# Fitting a helical minibinder to a Sphingomonas DUF4174 protein

A methionine in a greasy helical stretch was the most distinctive residue of this site, lying against both the second and third helices of the starting minibinder. The target was a DUF4174 domain-containing protein from Sphingomonas, or possibly one domain of it.

Target sequence: MTTLKLLSAMALMLGTTQSIATMQWHKRVVLISASDAEDPMLRKQRDILDHWRQGADERDIAIVEVVGDQVLGASDAAAQLRARYRLQRTGFMVLLIGKDGGVKLRQKKPLSAETLEQVIDAMPMRRAGEG

Starting binder: SEEEERRDLRIIEAALKKAIKLAAKEDSGGPLSKDEKREFLENGLEVMKAQERRLERAGASSGAERRNLRDVRAVRRYIERELRELAQ

Predicted starting complex, target first:
């Protein structure tokens, strides 16, 4: 087994149990915040990402959702993520976090696949072919 | 405990960063030396041991959780075998 294959297996085993901090340097994160699981903007954002699965996979995107007190896609507590990323408890918000851990986009409306492509494809690591 | 969880997450973060650097080196620069391969495997082992502790503390009560713990253990054992073979 090559080192890349073993690294991939380890990353898979770390899946939903990873903190966002542990994703730094190998994942970009789309962090979605909503107060309610039935929020229309949350459903729209999920739909955009589901229809753009291949593009997200090629760009090493992990999806993390903070809805109420629940976190999906990461091991962080909801309160810790809200404090760290200054998320509001009410309303919809979405962030793009780069591989360097920096917040690259923050907005109160769903991010389109085109916006994600444009911003990510301009990043130094993406332009260098590192994912 | 919360302190144990934080320590294990810090271990995972540090060891995974080192493993990633070595995998990237091999990808761009060709085969790793025996020492570099050992370092990669040792860091991978630290990651899997720490993840195993986390899953054991959390309890593996659902089918998905039991499968995850089983898979983590399998990867840990694989790495241990690779380290033994490399030492020969």
């Amino acid at each position: 087994m090559t080192t890349l294959k073993l690294l991939s297996a380890m990353a898979l085993m770390l899946g939903t149990t990873q903190s966002i901090a542990t994703m730094q340097w190998h994942k970009r994160v789309v962090l979605i915040s909503a107060s309610d699981a039935e929020d229309p903007m949350l459903r729209k954002q999920r739909d955009i990402l589901d229809h753009w699965r291949q593009g997200a996979d090629e760009r090493d995107i992990a999806i993390v959702e903070v809805v109420g007190d629940q976190v999906l896609g990461a091991s962080d507590a909801a309160a810790q993520l809200r404090a760290r990323y200054r998320l509001q408890r009410t309303g919809f918000m979405v962030l793009l976090i780069g591989k360097d851990g920096g917040v690259k986009l923050r907005q109160k409306k769903p991010l389109s696949a085109e916006t994600l492509e444009q911003v990510i494809d301009a990043m130094p690591m993406r332009r260098a072919g590192e994912g | 405990s919360e302190e144990e969880e934080r320590r294990d997450l810090r271990i995972i973060e540090a060891a995974l960063k080192k493993a990633i650097k070595l995998a990237a080196k091999e990808d761009s620069g060709g085969p790793l030396s025996k020492d570099e391969k050992r370092e990669f495997l040792e860091n991978g082992l630290e990651v899997m041991k720490a993840q195993e502790r986390r899953l054991e503390r959390a309890g593996a009560s659902s089918g998905a959780e039991r499968r995850n713990l089983r898979d983590v253990r399998a990867v840990r054992r694989y790495i241990e075998r690779e380290l033994r073979e490399l030492a020969q």

The interfaces were all modelled, and every effect on binding was a prediction, not a measurement. Each mutant was built on and compared with the template, the best design so far. Residues are the binder's unless marked as the target's.

## 1. L16N and R54Y

L16 in helix 1 rested on target L14, while R54 in helix 2 had no regular partner. The pair was predicted to be harmful, and no reliable pose emerged. Polar asparagine may have suited the greasy patch poorly, though the tyrosine could share the blame.

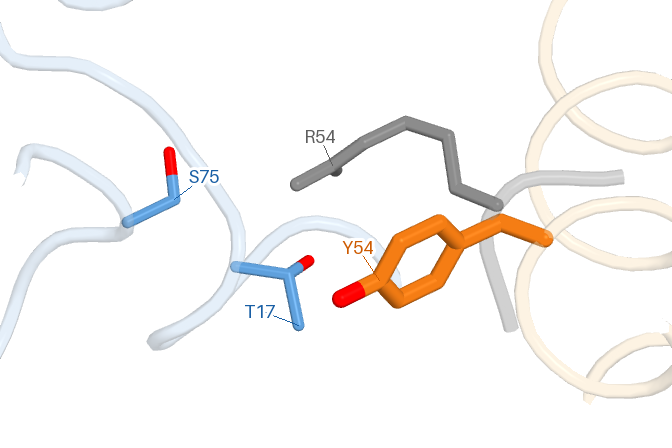
R54Y laid onto the template's pose near target T17 and S75, with the old side chain gray, the new one orange and target residues blue. Throughout, dashed lines are the polar contacts of just the one model drawn; some don't hold up in repeat predictions, and the text doesn't count them.

## 2. E65Y and R66K

Neither E65, in a loop, nor R66, in helix 3, consistently touched the target. The changes were predicted to be harmless but no improvement, so the template stayed. In a shifted pose, Y65 lay against target R46, E65 and L72, hydrogen-bonding to the glutamate and the leucine's backbone; K66 remained free. E2 moved near target D69, and repulsion may have offset the gains.

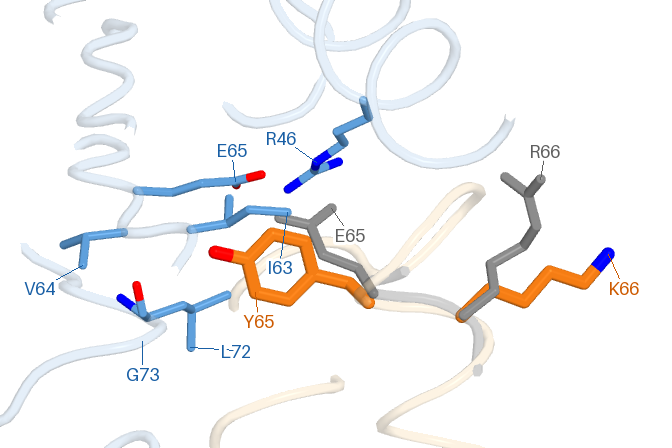
E65Y and R66K, with the old binder laid onto the new pose, near target R46, E65 and L72.

## 3. L16M, L41M and E65Y

L16 touched target L14, L41 in helix 2 grazed target L6, and E65 had no partner. Predicted to be helpful, this combination became the template.

The pose shifted, and D27 left target L4. M16 spanned target L7, M10 and L14, and M41 reached target L6. Y65 covered target E65 and L72 and hydrogen-bonded to the backbone of target I63 and L72. Broader nonpolar contact probably contributed, but no substitution could be credited alone.

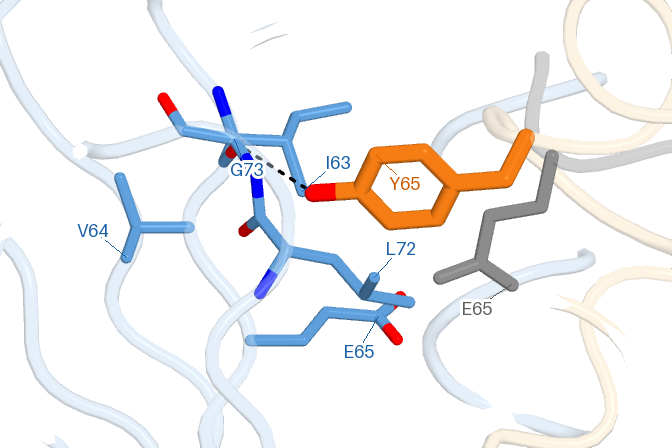
E65Y, with the old binder laid onto the new pose, near target I63, E65 and L72.

## 4. E5N and R54Q

E5 in helix 1 and the backbone of R54 hydrogen-bonded to target Q70, and R54 also bonded to the backbone of target V71. The prediction was a harmful change, with no dependable pose. The shorter side chains perhaps could not reach this strand.

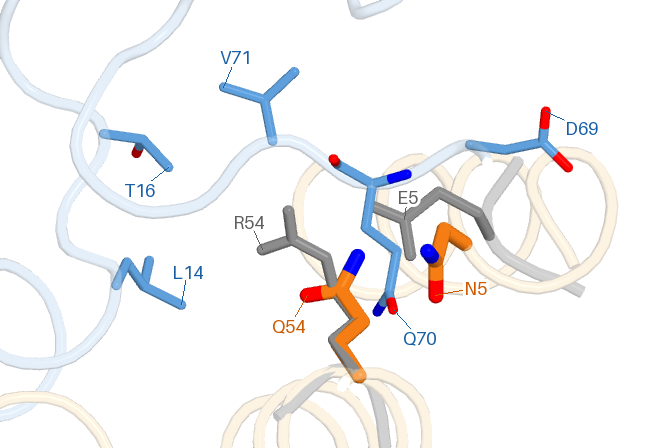
R54Q and E5N laid onto the template's pose near target D69, Q70 and V71.

## 5. E26H and Y65T

E26 in helix 1 hydrogen-bonded to target T3, while Y65 lay on target E65 and L72. Replacing both was predicted to be harmful. The binder could not be placed with confidence, possibly because both of these widely separated footholds were disturbed.

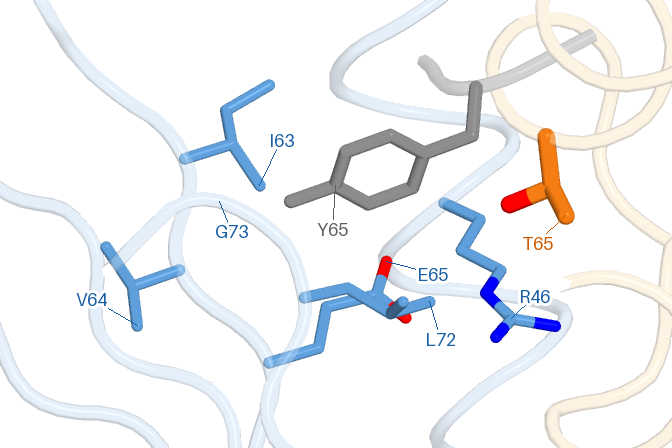
Y65T near target I63, E65 and L72.

## 6. G44A and Y65L

G44 in helix 2 only brushed target M10, and Y65 held its place on the target's strands. This mutant was predicted to be harmless, without displacing the template. A44 and V47 now touched target M10, while L65 leaned on target R46. The added packing may have compensated for the tyrosine's lost hydrogen bonds.

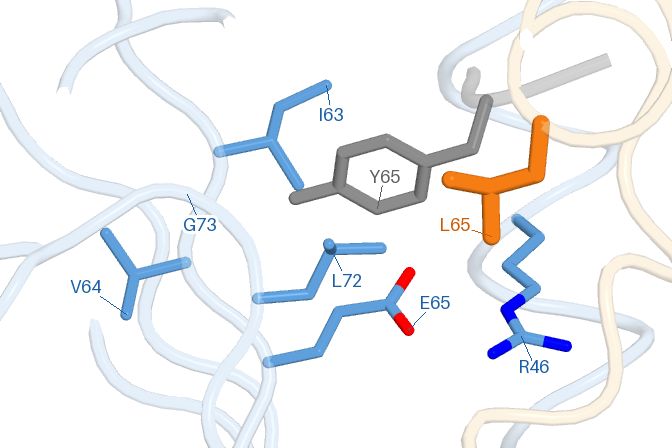
Y65L near target R46, E65 and L72.

## 7. A74D

A74 in helix 3 made no lasting contact with the target. Aspartate was predicted to be harmless, and the template was unchanged. D74 found no partner either, which probably explained the tolerance.

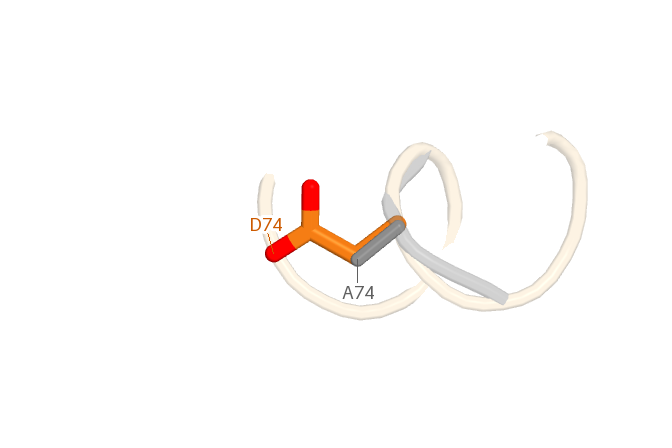
A74D, with no target residue close enough to draw.

## 8. M16K

M16 lay across target L7, M10 and L14. Lysine was predicted to be very harmful, leaving no credible pose. Although similarly long and flexible, it ends in a charge, which would be costly to bury among these nonpolar side chains.

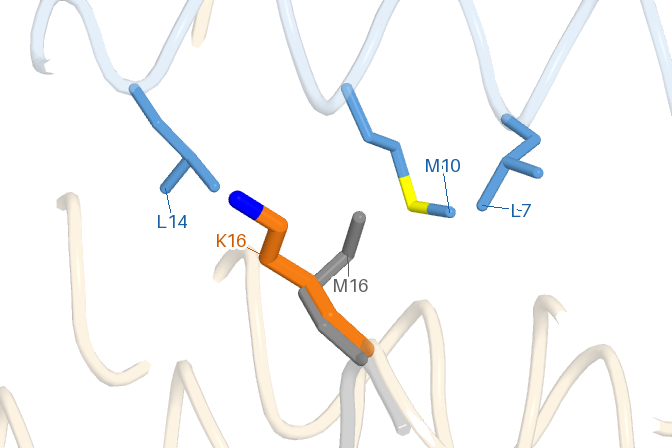
M16K laid onto the template's pose near target L7, M10 and L14.

## 9. E13K

E13 in helix 1 had no steady partner on the target. The charge reversal was predicted to be helpful and entered the template. K13 also stayed clear of the target, so contacts did not explain the gain.

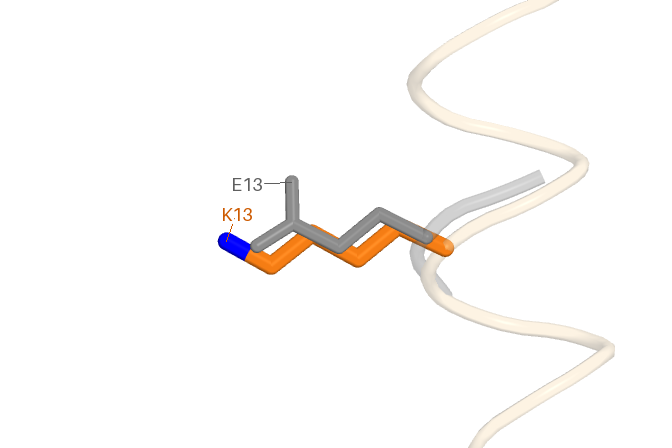
E13K, with no target residue close enough to draw.

## 10. M16S, E26D and S62E

M16 covered the nonpolar patch, E26 bonded to target T3, and loop residue S62 skimmed target R43 and R46. Together the substitutions were predicted to be strongly harmful, and the pose became uncertain. Serine offered little nonpolar surface and aspartate less reach; either could have mattered.

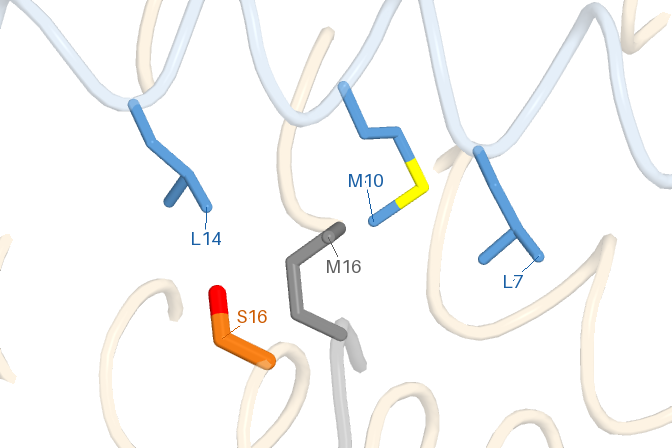
M16S near target L7, M10 and L14.

## 11. L32I, Q51G and R66H

Loop residue L32 grazed target T3. Q51 in helix 2 touched target L14 and bonded to the backbone of target M13, and R66 formed a salt bridge with target D50. A very harmful effect was predicted, with no reliable placement. Glycine removes a side chain and destabilizes helices, and mostly neutral histidine replaces arginine poorly, so several causes were plausible.

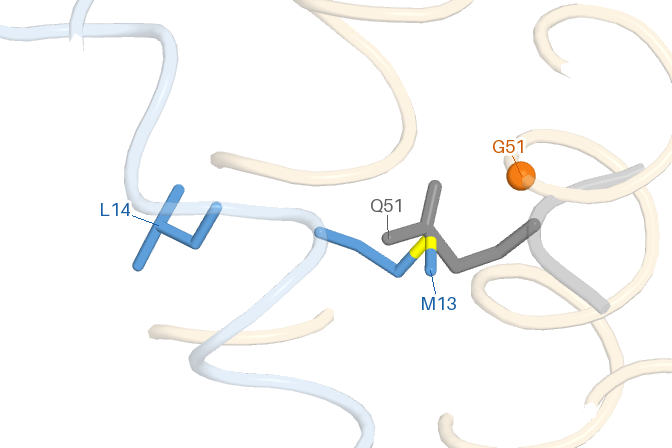
Q51G near target M13 and L14.

## 12. A23V, E26Y and L55M

A23 in helix 1 sat against target T3 and L7, E26 bonded to target T3, and L55 in helix 2 touched target L72. These changes were predicted to be severely harmful. No convincing pose remained, perhaps because bulkier residues crowded target T3 or the glutamate's bond was lost.

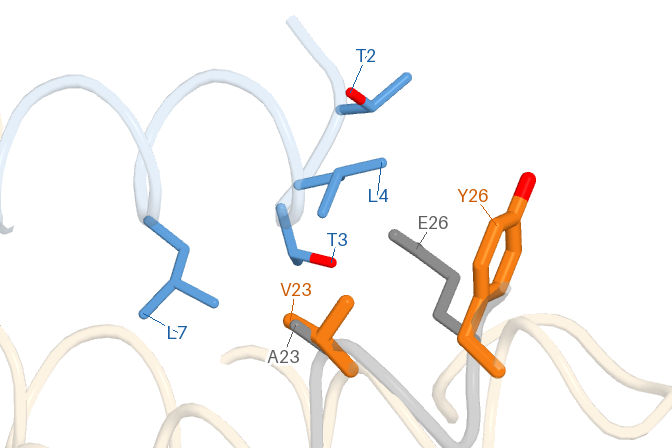
A23V and E26Y laid onto the template's pose near target T3, L4 and L7.

## 13. G30K and V75A

G30 sat in a loop without a target partner, and V75 in helix 3 touched target M13. The mutant was predicted to be harmful. A75 kept that contact and K30 made none, leaving the loss unexplained by contacts, though the loop may have needed glycine's flexibility.

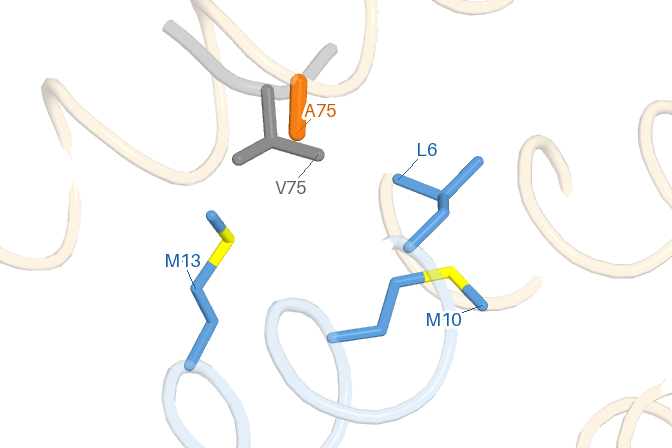
V75A near target L6, M10 and M13.

## 14. M41L and V75A

M41 rested on target L6, and V75 on target M13. This pairing was predicted to be very helpful and became the template.

The restored L41 only grazed target L6, while A75 still met target M13. Elsewhere, A58 settled on target Q70, S62 hydrogen-bonded to target R46, and Y65 reached target G73. Backbone bonds from R54 and A58 to target Q70 disappeared, as did a salt bridge from R67 to target D50. Smaller side chains may have let the binder seat better, but V75A also appeared in mutant 13, and neither substitution was tested alone.

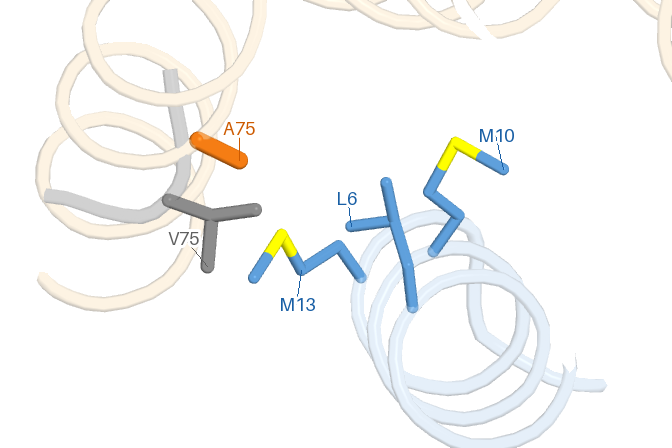
V75A beside target L6, M10 and M13.

## 15. E26I

E26 lay against target T3 and hydrogen-bonded to it. Isoleucine was predicted to be very harmful, and no trustworthy pose was found. Its side chain cannot hydrogen-bond. Since mutants carrying histidine, aspartate or tyrosine here also lost the pose, glutamate's combination of reach and charge probably mattered.

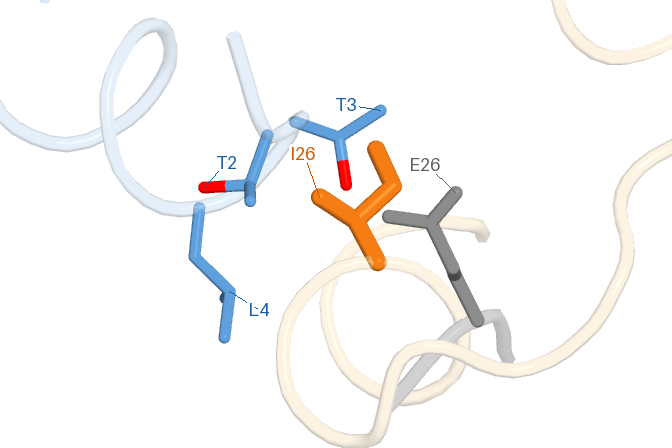
E26I laid onto the template's pose near target T2, T3 and L4.

## 16. G44A and A87S

G44 brushed target M10, and A87 at the end of helix 3 had no partner. The predicted effect was harmful. A44 and V47 again met target M10 and S87 stayed free, but Y78 lost target L6. That trade may have been unfavorable, although G44A had been tolerated in mutant 6.

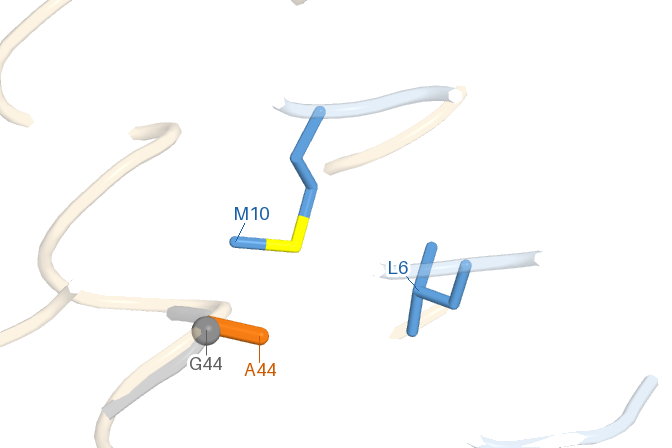
G44A near target L6 and M10.

## 17. Y78L

Y78 in helix 3 lay on target L6. Leucine was predicted to be strongly harmful. L78 touched target M1 instead, and Y65 lost its bond to the backbone of target G73. The aromatic ring probably covered target L6 in a way leucine could not.

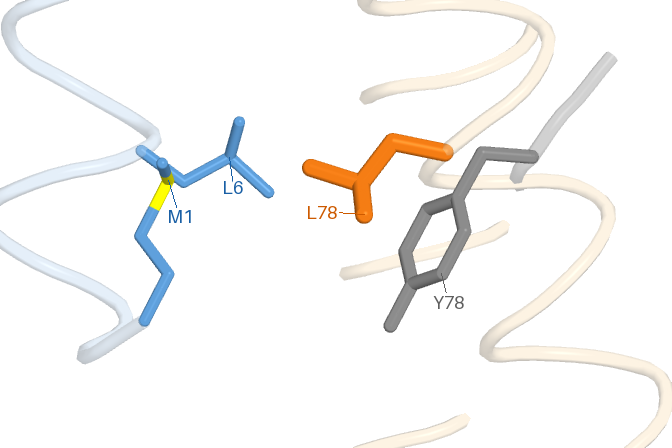
Y78L near target M1 and L6.

## What this target wants from a binder

Mutant 14 was the best design, carrying E13K, L16M, E65Y and V75A. It had a confidently modelled interface and was predicted to be far better than the start.

Final binder: SEEEERRDLRIIKAAMKKAIKLAAKEDSGGPLSKDEKREFLENGLEVMKAQERRLERAGASSGAYRRNLRDVRAARRYIERELRELAQ

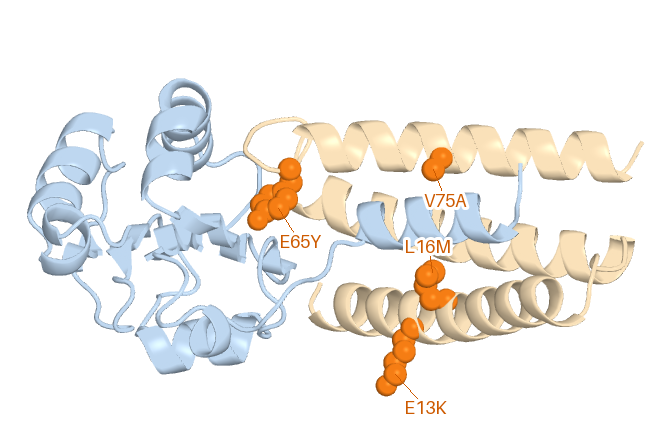
The final complex, with the target pale blue, the binder pale orange and side chains that differ from the start as orange spheres.

The predictions favored nonpolar coverage of target L6, L7, M10, M13 and L14. Position 16 suited methionine or leucine, and position 78 favored tyrosine over leucine. F40, M48, V72 and I79 added to this surface, with small A75 beside target M13. At its edge, position 26 favored glutamate for the hydrogen bond to target T3.

A second patch placed Y65 and L55 on target L72, R54 at the backbone of target V71, and R66 against target D50. Evidence here was weaker, because these positions changed only in combinations and one mutant tolerated leucine at 65. Outside the contact surface, lysine was favored over glutamate at 13.

The predictions argued against charged or polar residues at 16, replacing E26, and shrinking Y78. They also discouraged adding contact for its own sake, since the best design touched the target only lightly at 41 and 44.